# Fitting an antibody Fv to a helix and strand of a putative pterin dehydratase

A helix that exposes small nonpolar side chains among hydroxyls and charges poses a mixed chemical problem: a binder must cover the hydrocarbon without stranding the polar groups. Here that helix, with a neighboring strand and loops, belongs to a putative pterin-4-alpha-carbinolamine dehydratase from Comamonadaceae. All structures and binding outcomes below are computed, and none is measured.

Target: MNPIHQNRHALSATEIVTQLSKLNGEQAMGWLLIDGALEKSFNFKNFHETIGFVNAVAYICNTENHHPDLAVSYSKCTLRFCTHDFKSLSISDFFCASKVDALLS

Starting Fv: VH: QVQLVQSGAEVKKPGASVKVSCKVSGYDDDNYWFHWVRQAPGKGLEWMGGFSPSDDVKIYAQKFQGRVTMTEDTSTDTAYMELSSLRSEDTAVYYCATDPLYPTYEDVEHPWGQGTLVTVSS VL: QSVVTQPPSVSAAPGQKVTISCSGSSSNKDFYFVSWYQQLPGTAPKLLIYDEDDRPSGIPDRFSGSKSGTSATLGITGLQTGDEADYYCGTWDLRLLDLVFGGGTKLTVL

Backbone model:
Amino acid sequence: MNPIHQNRHALSATEIVTQLSKLNGEQAMGWLLIDGALEKSFNFKNFHETIGFVNAVAYICNTENHHPDLAVSYSKCTLRFCTHDFKSLSISDFFCASKVDALLS
Amino acid sequence: QVQLVQSGAEVKKPGASVKVSCKVSGYDDDNYWFHWVRQAPGKGLEWMGGFSPSDDVKIYAQKFQGRVTMTEDTSTDTAYMELSSLRSEDTAVYYCATDPLYPTYEDVEHPWGQGTLVTVSS
Amino acid sequence: QSVVTQPPSVSAAPGQKVTISCSGSSSNKDFYFVSWYQQLPGTAPKLLIYDEDDRPSGIPDRFSGSKSGTSATLGITGLQTGDEADYYCGTWDLRLLDLVFGGGTKLTVL
């Protein structure tokens, strides 16, 4: 599925449960649904690593034309994906989250 | 019209296992999410787990992890739930239910099976 | 472990309106995708409302749902004696991937 070319829909509860299970798999510290957004925090040793991660995320999200809210500090980046048109989640939120996870494997 | 038909009542001893079947008919693909829900006599509903055959996703409720196994046979359109290490408090009616998955099911009913009574007694 | 609370019983006269509440704990921010089920005596449950306020095909519009914060409400107008049943809410705990039912509410139509 290519989210750039898809007609996005607000996901149902069962779709979200399905996608969250696939996204997190066996992760100990996976993505969470908090206040209607798909959220994960990432920790680093220093600001160089933190900003490097932020830049990599920006590249992915620009390529997919789908962008998270970011909260960035010296050694931490918190990402929140949601689809503002729906004030909910779409498949694009999960697709981008999976691409972000792939940055660290 | 989609129908879910469950296997018949069972009587089991503590420590045994039970396997309940749920045959789906009137449905020509696997874009459903299956649920297993139980209800002890005079008590409320309790979710045991569910799965999506098309996405190959299975989720077991925390309370039942380690004791419940959900499987399917796509050649017969039959889902199975197996509960092991039975105790007297596992006496309940066990239901299967389906929800649509993805947009192709917007107008489909959300059917439940008729229920299967499992009695655990010494 | 998430806890979802319903009143054990409610009653109202035929033709009246009744509401049934469903509450998560004040610390539970994962009170999402509330569904409502009707269980008539001796039958399997039946879905009435999903995603807080949506009705499946075949459910009359005198059944309605709403949610505010950690509380959800099922409304039933034009009560009929055939509405006497147990009513359950369900919600997902998305941290545990666990569907949690409320304890159920017995509706009596007097």

Numbering runs sequentially along each chain rather than by an antibody scheme. Binder residues carry VH or VL, and residues without a prefix belong to the target.

Initially, VH lies along Thr14, Glu15, Thr18 and Lys22 of the helix. VL covers Ala13, Ile16, Val17 and Leu20 and reaches Leu33 on the strand. Each variant is made from the template, the best design so far, which begins as the starting Fv.

## 1. VH D55E, VH P103K, VL D30N

Judged against the template, this variant's predicted hold on the target is firmer. In CDR-H2, VH Glu55 keeps the aspartate's salt bridge to Lys22 and its contact with Thr18. In CDR-H3, VH Lys103 rests against Ser12, whereas the proline only grazed Glu15. VL Asn30 sheds a charge but stays at the edge of Leu33. The new Ser12 contact may help, though no edit is isolated. All three enter the template.

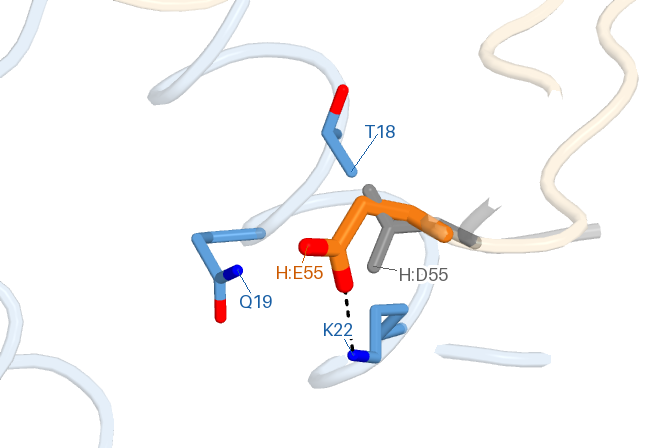
VH D55E beside target Thr18, Gln19 and Lys22, with the old side chain gray, the new one orange and target residues blue. These views use one predicted model apiece and draw its polar contacts as dashes; the text follows the consensus of the predictions, so the two can differ.

## 2. VH S52I, VH L101I, VL L94K

These edits likely disfavor complex formation, and strongly. No reliable pose emerges, so the new contacts are unknown. In the template, VH Ser52 skims Thr18, VH Leu101 lies against Thr14 and Glu15, and VL Leu94 meets Leu20 and Leu33. Placing a charged lysine against those leucines is plausibly costly, although either isoleucine could contribute. The template stands.

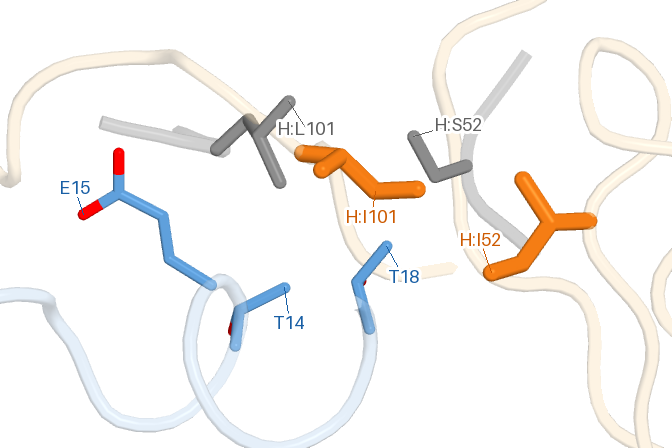
VH L101I and VH S52I near target Thr14, Glu15 and Thr18.

## 3. VH L101I, VH Y102N, VL D51S

In this variant, the binder's modelled hold is weaker. VH Ile101 loses the leucine's backbone hydrogen bonds to Ser12 and Thr14 and only brushes Glu15. VH Asn102 gives up the tyrosine's packing against Glu15, and VL Ser51 loses a faint contact with Ala13. Branching close to the backbone at VH 101 may disturb how CDR-H3 sits at the start of the helix. No edit is kept.

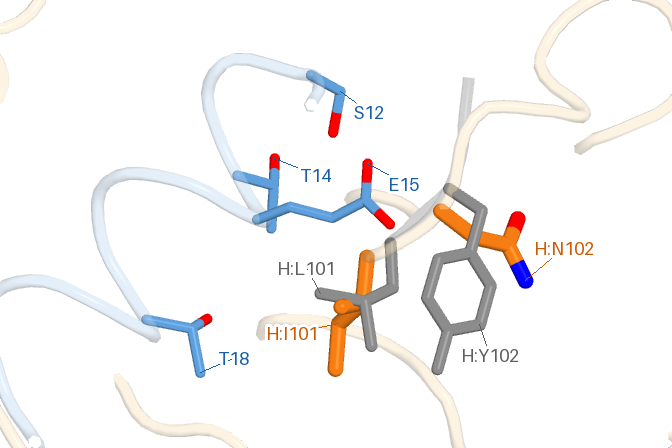
VH L101I and VH Y102N with target Ser12, Thr14, Glu15 and Thr18.

## 4. VH K103T, VL L94F, VL R95Y

The binder bearing these edits is predicted to engage the target about as tightly as the template does. In CDR-L3, VL Phe94 adds Ile16 and Val17 to the leucine's partners, while VL Tyr95 meets Leu32 much as the arginine did. The shorter VH Thr103 scarcely reaches Ser12. Gains and losses may cancel, and the template is unchanged.

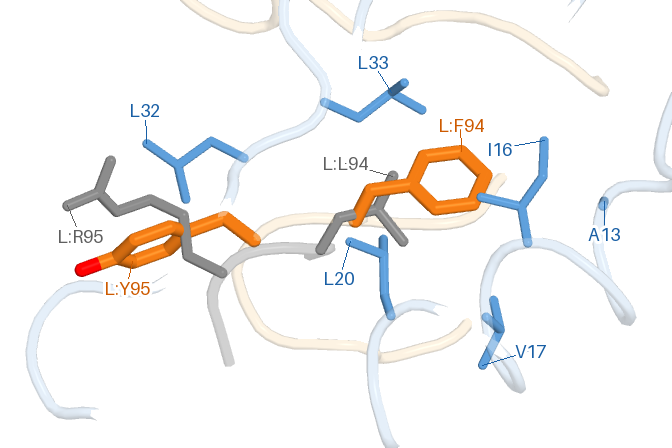
VL L94F and VL R95Y with target Ala13, Ile16, Val17, Leu20, Leu32 and Leu33.

## 5. VH W33F, VL K29N, VL Y32R

Against the template, the computed grip is neither appreciably firmer nor looser. In CDR-H1, the smaller VH Phe33 keeps Thr14 but releases Val17 and Thr18, and VH Ile59 picks up Val17. In CDR-L1, VL Arg32 loses the tyrosine's packing on Leu33 and its hydrogen bonds to the Asp35 and Gly36 backbone. VL Asn29 gains a bond to the Leu33 backbone, perhaps compensating. None carries forward.

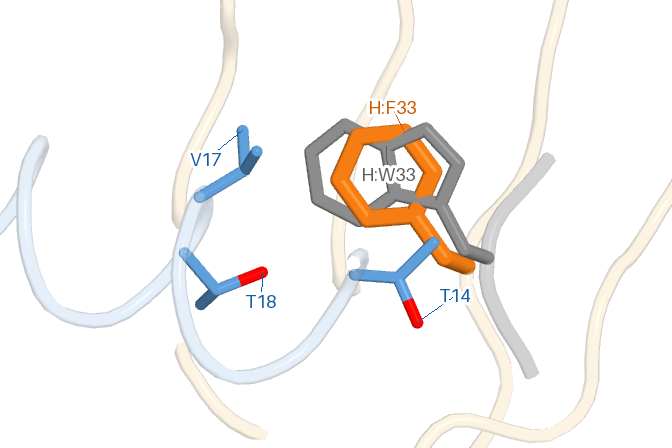
VH W33F beside target Thr14, Val17 and Thr18.

## 6. VH L101K, VH K103R, VL Y32H

This combination likely leaves complex formation largely unaffected, although the pose shifts. VH Lys101 retains Glu15 and backbone bonding to Ser12 but leaves Thr14, which now hydrogen-bonds to VH His35 and VH Asp99. VH Arg103 reaches Ala10, and VL His32 loses the tyrosine's hydrogen bonds. VH Glu55 also nears the like-charged Glu15, which may offset the new bonds. The template stays.

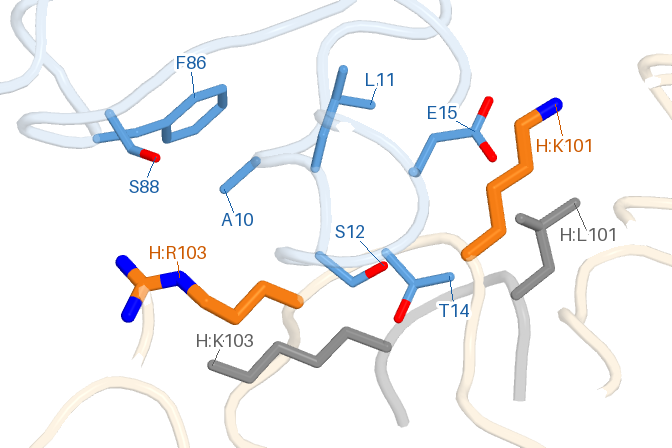
VH L101K and VH K103R with target Ala10, Leu11, Ser12, Thr14, Glu15, Phe86 and Ser88.

## 7. VH D99I, VH L101Y, VL N30S

The binder's predicted hold is essentially unchanged. VH Ile99 sits against Thr14 more fully than the aspartate did, and VH Tyr101 preserves the leucine's contacts while adding Thr18. However, VH Trp33 loses Val17 and Thr18, and VL Ser30 no longer reaches Leu33. The packing seems to be redistributed without net benefit, and the edits are dropped.

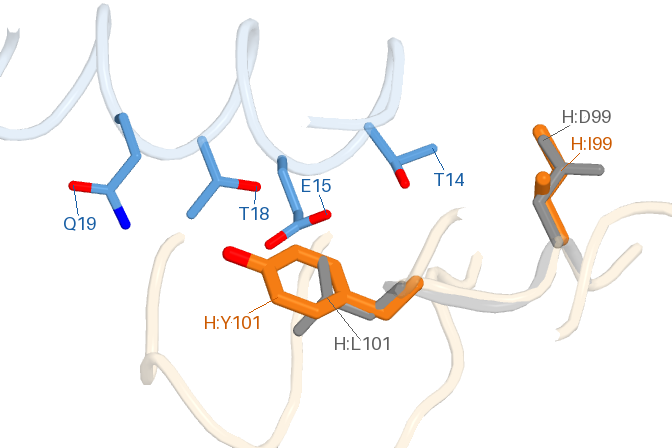
VH L101Y and VH D99I near target Thr14, Glu15, Thr18 and Gln19.

## 8. VH I59Q, VH L101A, VH Y102R

With these edits, the binder is expected to engage the target far less tightly than the template does. VH Ala101 still bonds to Ser12 through its backbone but no longer covers Thr14 or Glu15. VH Arg102 moves from Glu15 to His9, forming no salt bridge, and polar VH Gln59 has little of the isoleucine's contact with Ser21. Uncovering several parts of the helix together probably explains the loss. The template remains.

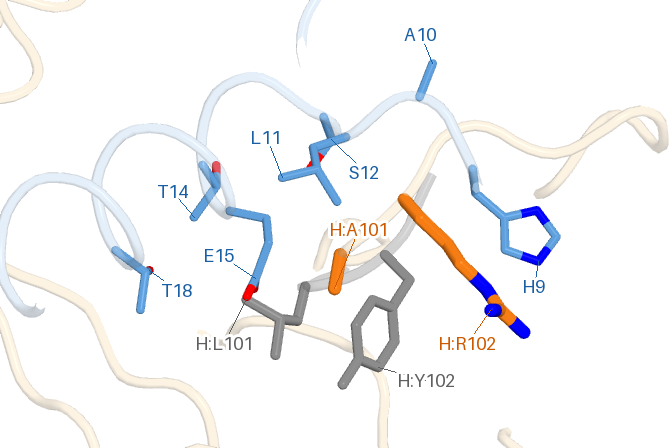
VH L101A and VH Y102R with target His9, Ala10, Leu11, Ser12, Thr14, Glu15 and Thr18.

## 9. VH Y102E, VL Y32W, VL W92I

Relative to the template, the modelled hold is much looser. VH Glu102 only grazes Glu15, and the two carboxylates may repel. VL Trp32 loses the tyrosine's contacts without forming steady replacements. VL Ile92 keeps the tryptophan's partner Val17 and adds Ala13, but CDR-H3 loses backbone hydrogen bonds to Ser12 and Thr14. The cost cannot be assigned to one edit, and all are discarded.

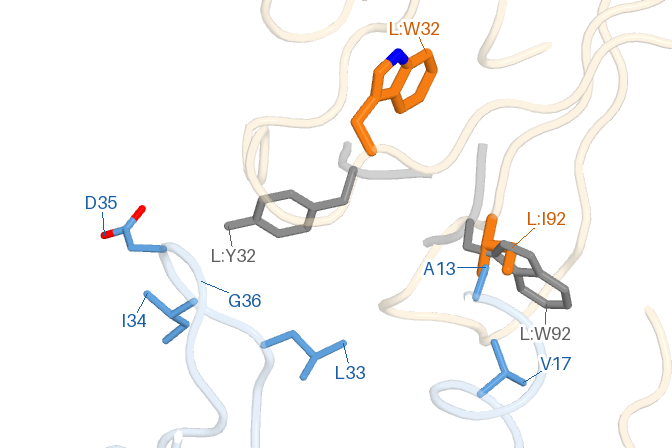
VL Y32W and VL W92I with target Ala13, Val17, Leu33, Ile34, Asp35 and Gly36.

## 10. VH Y102L, VL D51V, VL L94I

These edits likely disfavor complex formation. Locally, VL Ile94 still meets Leu20 and Leu33, and VL Val51 remains marginal at Ala13. But VH Leu102 leaves Glu15 for Pro3 and His9, and the pose shifts. VH Glu55 loses its Lys22 salt bridge and approaches Glu15, an exchange of attraction for repulsion that may account for the decline. The template is retained.

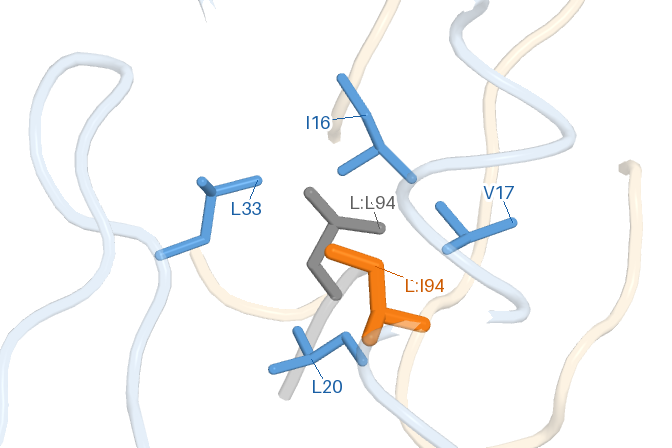
VL L94I beside target Ile16, Val17, Leu20 and Leu33.

## 11. VH W33F, VH D99T, VL L94F

In this variant, the binder's computed hold is stronger. VL Phe94 again spans Ile16, Val17, Leu20 and Leu33, a nonpolar patch suited to a broad ring, and VL Asn30 gains a hydrogen bond to the Leu33 backbone. VH Phe33 keeps Thr14 while VH Ile59 takes up Val17. VH Thr99 removes a charge beside Thr14, with contact still light. Both phenylalanines appeared earlier in neutral variants, so the gain may depend on the combination. All three join the template.

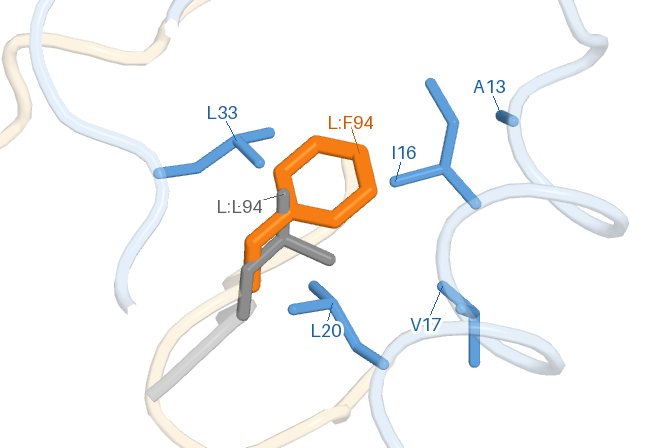
VL L94F with target Ala13, Ile16, Val17, Leu20 and Leu33.

## 12. VH I59L, VL F94I

The binder bearing this pair is predicted to engage the target less tightly than the new template. VL Ile94 loses Ile16 and Leu33 and only skims Val17 and Leu20, while VH Leu59 draws back from Val17 and Ser21. CDR-H3 also loses backbone bonds to Thr14. Both replacements are hydrophobic, which suggests that shape matters here as well as polarity. Neither is adopted.

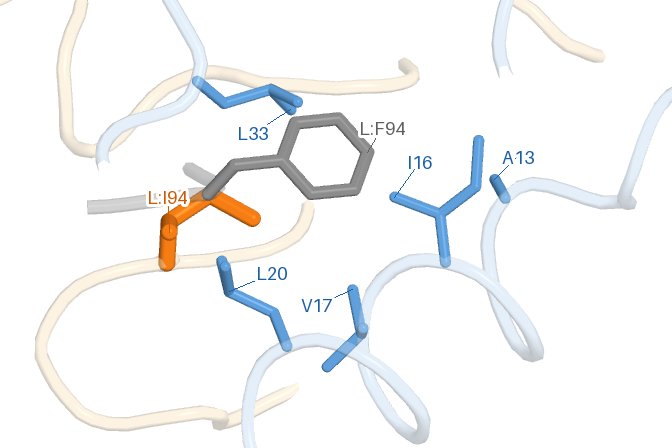
VL F94I near target Ala13, Ile16, Val17, Leu20 and Leu33.

## 13. VH I59H, VL W92L

Judged against the template, the predicted hold is about as firm. VH His59 keeps Val17 but loses Ser21. VL Leu92 trades the tryptophan's packing on Val17 for light contact with Ala13, Ile16 and Val17. VH Phe33 now reaches Val17 and VH Ser52 meets Thr18, so neighbors may make up the difference. The template is unaltered.

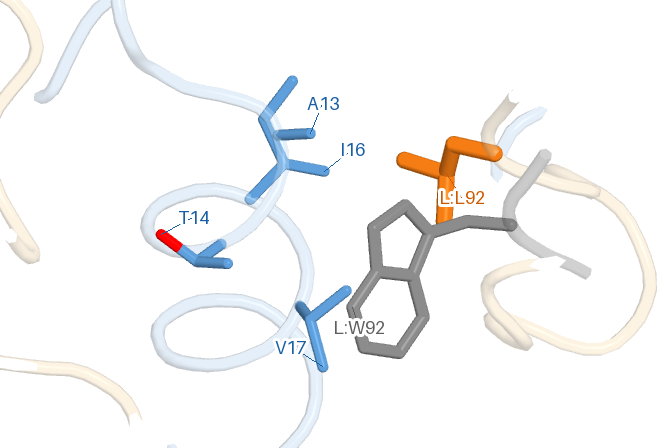
VL W92L with target Ala13, Thr14, Ile16 and Val17.

## 14. VH F33S, VH Y102F, VL W92I

This set likely disfavors complex formation by a wide margin. VH Ser33 loses the ring's contact with Thr14, VH Phe102 turns from Glu15 to His9 and Leu11, and VL Ile92 again meets Ala13 and Val17. The pose shifts, pulling VH Leu101 off Thr14. Removing the ring at VH 33 or the hydroxyl at VH 102 could unseat the heavy chain, though VL W92I also accompanied an earlier large loss. Nothing is kept.

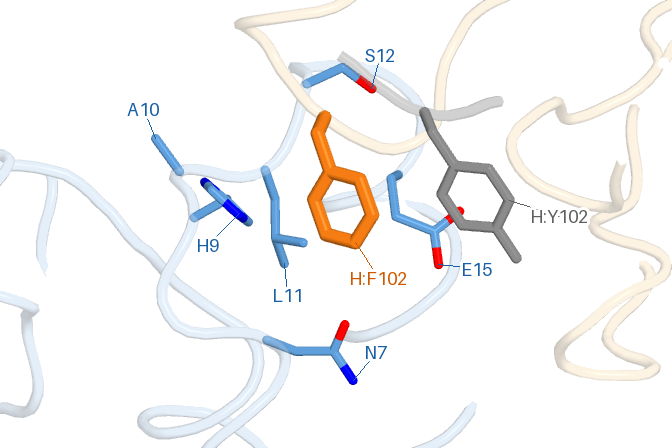
VH Y102F with target Asn7, His9, Ala10, Leu11, Ser12 and Glu15.

## 15. VH D29F, VL K29D, VL N30G

Here the modelled hold is about the same. VL Gly30 gives up the asparagine's hydrogen bonds to the backbone of Leu33, Asp35 and Gly36. VL Asp29 remains peripheral, and VH 29 has no steady contact before or after. VH Phe33 gains Val17. The lost bonds may be worth little because water can replace them at an interface's edge. The template stands.

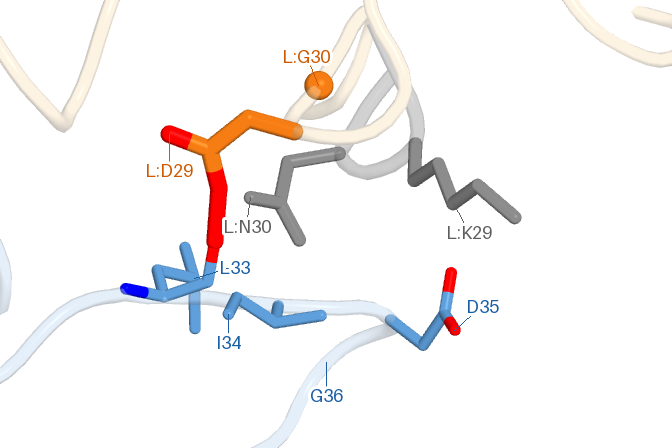
VL N30G and VL K29D beside target Leu33, Ile34, Asp35 and Gly36.

## 16. VH F33Y, VH V57I, VL L97F

The binder with these edits is expected to engage the target less tightly than the template does. Each larger residue keeps its predecessor's partners: Thr14 for VH Tyr33, Thr18 and Lys22 for VH Ile57, and Val17, Leu20 and Ser21 for VL Phe97. Elsewhere, VH Pro100 loses its backbone bond to Thr14 and VL Asn30 leaves Leu33. Crowding is possible, but the contacts give no clear cause. The edits are dropped.

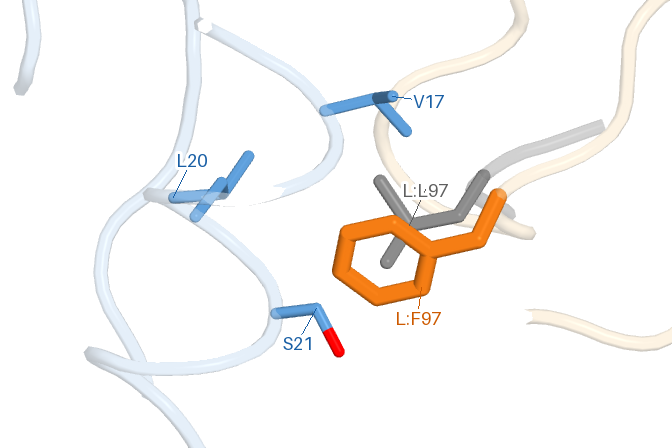
VL L97F with target Val17, Leu20 and Ser21.

## 17. VH L101P, VL Y32L

Compared with the template, this variant's predicted hold is firmer. VH Pro101 retains Glu15 and the backbone bond to Ser12 but releases Thr14, and VH Tyr102 leaves Glu15. VL Leu32, like the tyrosine in the template, touches the target only lightly. VH Glu55 gains a hydrogen bond to Gln19. The contacts alone do not explain the gain, though proline may stiffen CDR-H3 in a useful shape. Both edits are kept.

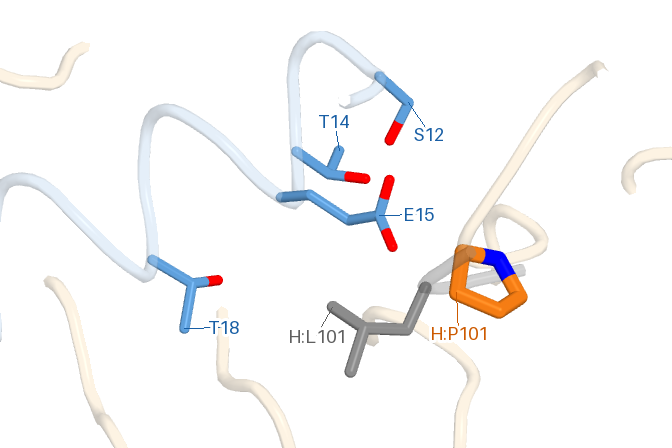
VH L101P with target Ser12, Thr14, Glu15 and Thr18.

## The resulting design

Variant 17 is the overall best, with a confidently modelled interface and much better predicted binding than the start. It carries VH W33F, D55E, D99T, L101P and P103K, together with VL D30N, Y32L and L94F.

Final Fv: VH: QVQLVQSGAEVKKPGASVKVSCKVSGYDDDNYFFHWVRQAPGKGLEWMGGFSPSEDVKIYAQKFQGRVTMTEDTSTDTAYMELSSLRSEDTAVYYCATTPPYKTYEDVEHPWGQGTLVTVSS VL: QSVVTQPPSVSAAPGQKVTISCSGSSSNKNFLFVSWYQQLPGTAPKLLIYDEDDRPSGIPDRFSGSKSGTSATLGITGLQTGDEADYYCGTWDFRLLDLVFGGGTKLTVL

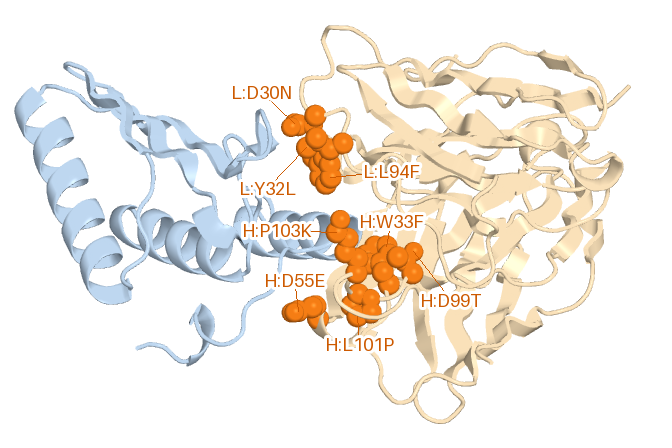
The whole final complex, with the target pale blue, the binder pale orange and side chains that differ from the start as orange spheres.

## What this target wants

Because edits come in groups, each positional preference is an inference. The predictions favor nonpolar cover over Ala13, Ile16, Val17, Leu20, Ser21 and Leu33. A phenylalanine at VL 94 spans much of this patch, supported by VL Phe33, VL Trp92, VL Leu97 and VH Ile59.

Along the polar side of the helix, they favor a phenyl ring at VH 33 and neutral VH Thr99 against Thr14. An acid at VH 55 pairs with Lys22, beside compact VH Val57. At VH 101, proline appears in the best design, and leucine, lysine and tyrosine are tolerated. All four cover Glu15 and preserve backbone bonding to Ser12. CDR-L1 is more permissive, even where it forms hydrogen bonds.

The predictions argue for keeping VH Tyr102, since every variant replacing it fares worse, although its Glu15 contact is dispensable. They also discourage lysine or isoleucine at VL 94, isoleucine at VL 92, isoleucine or alanine at VH 101, serine at VH 33, and added bulk across positions that already fit.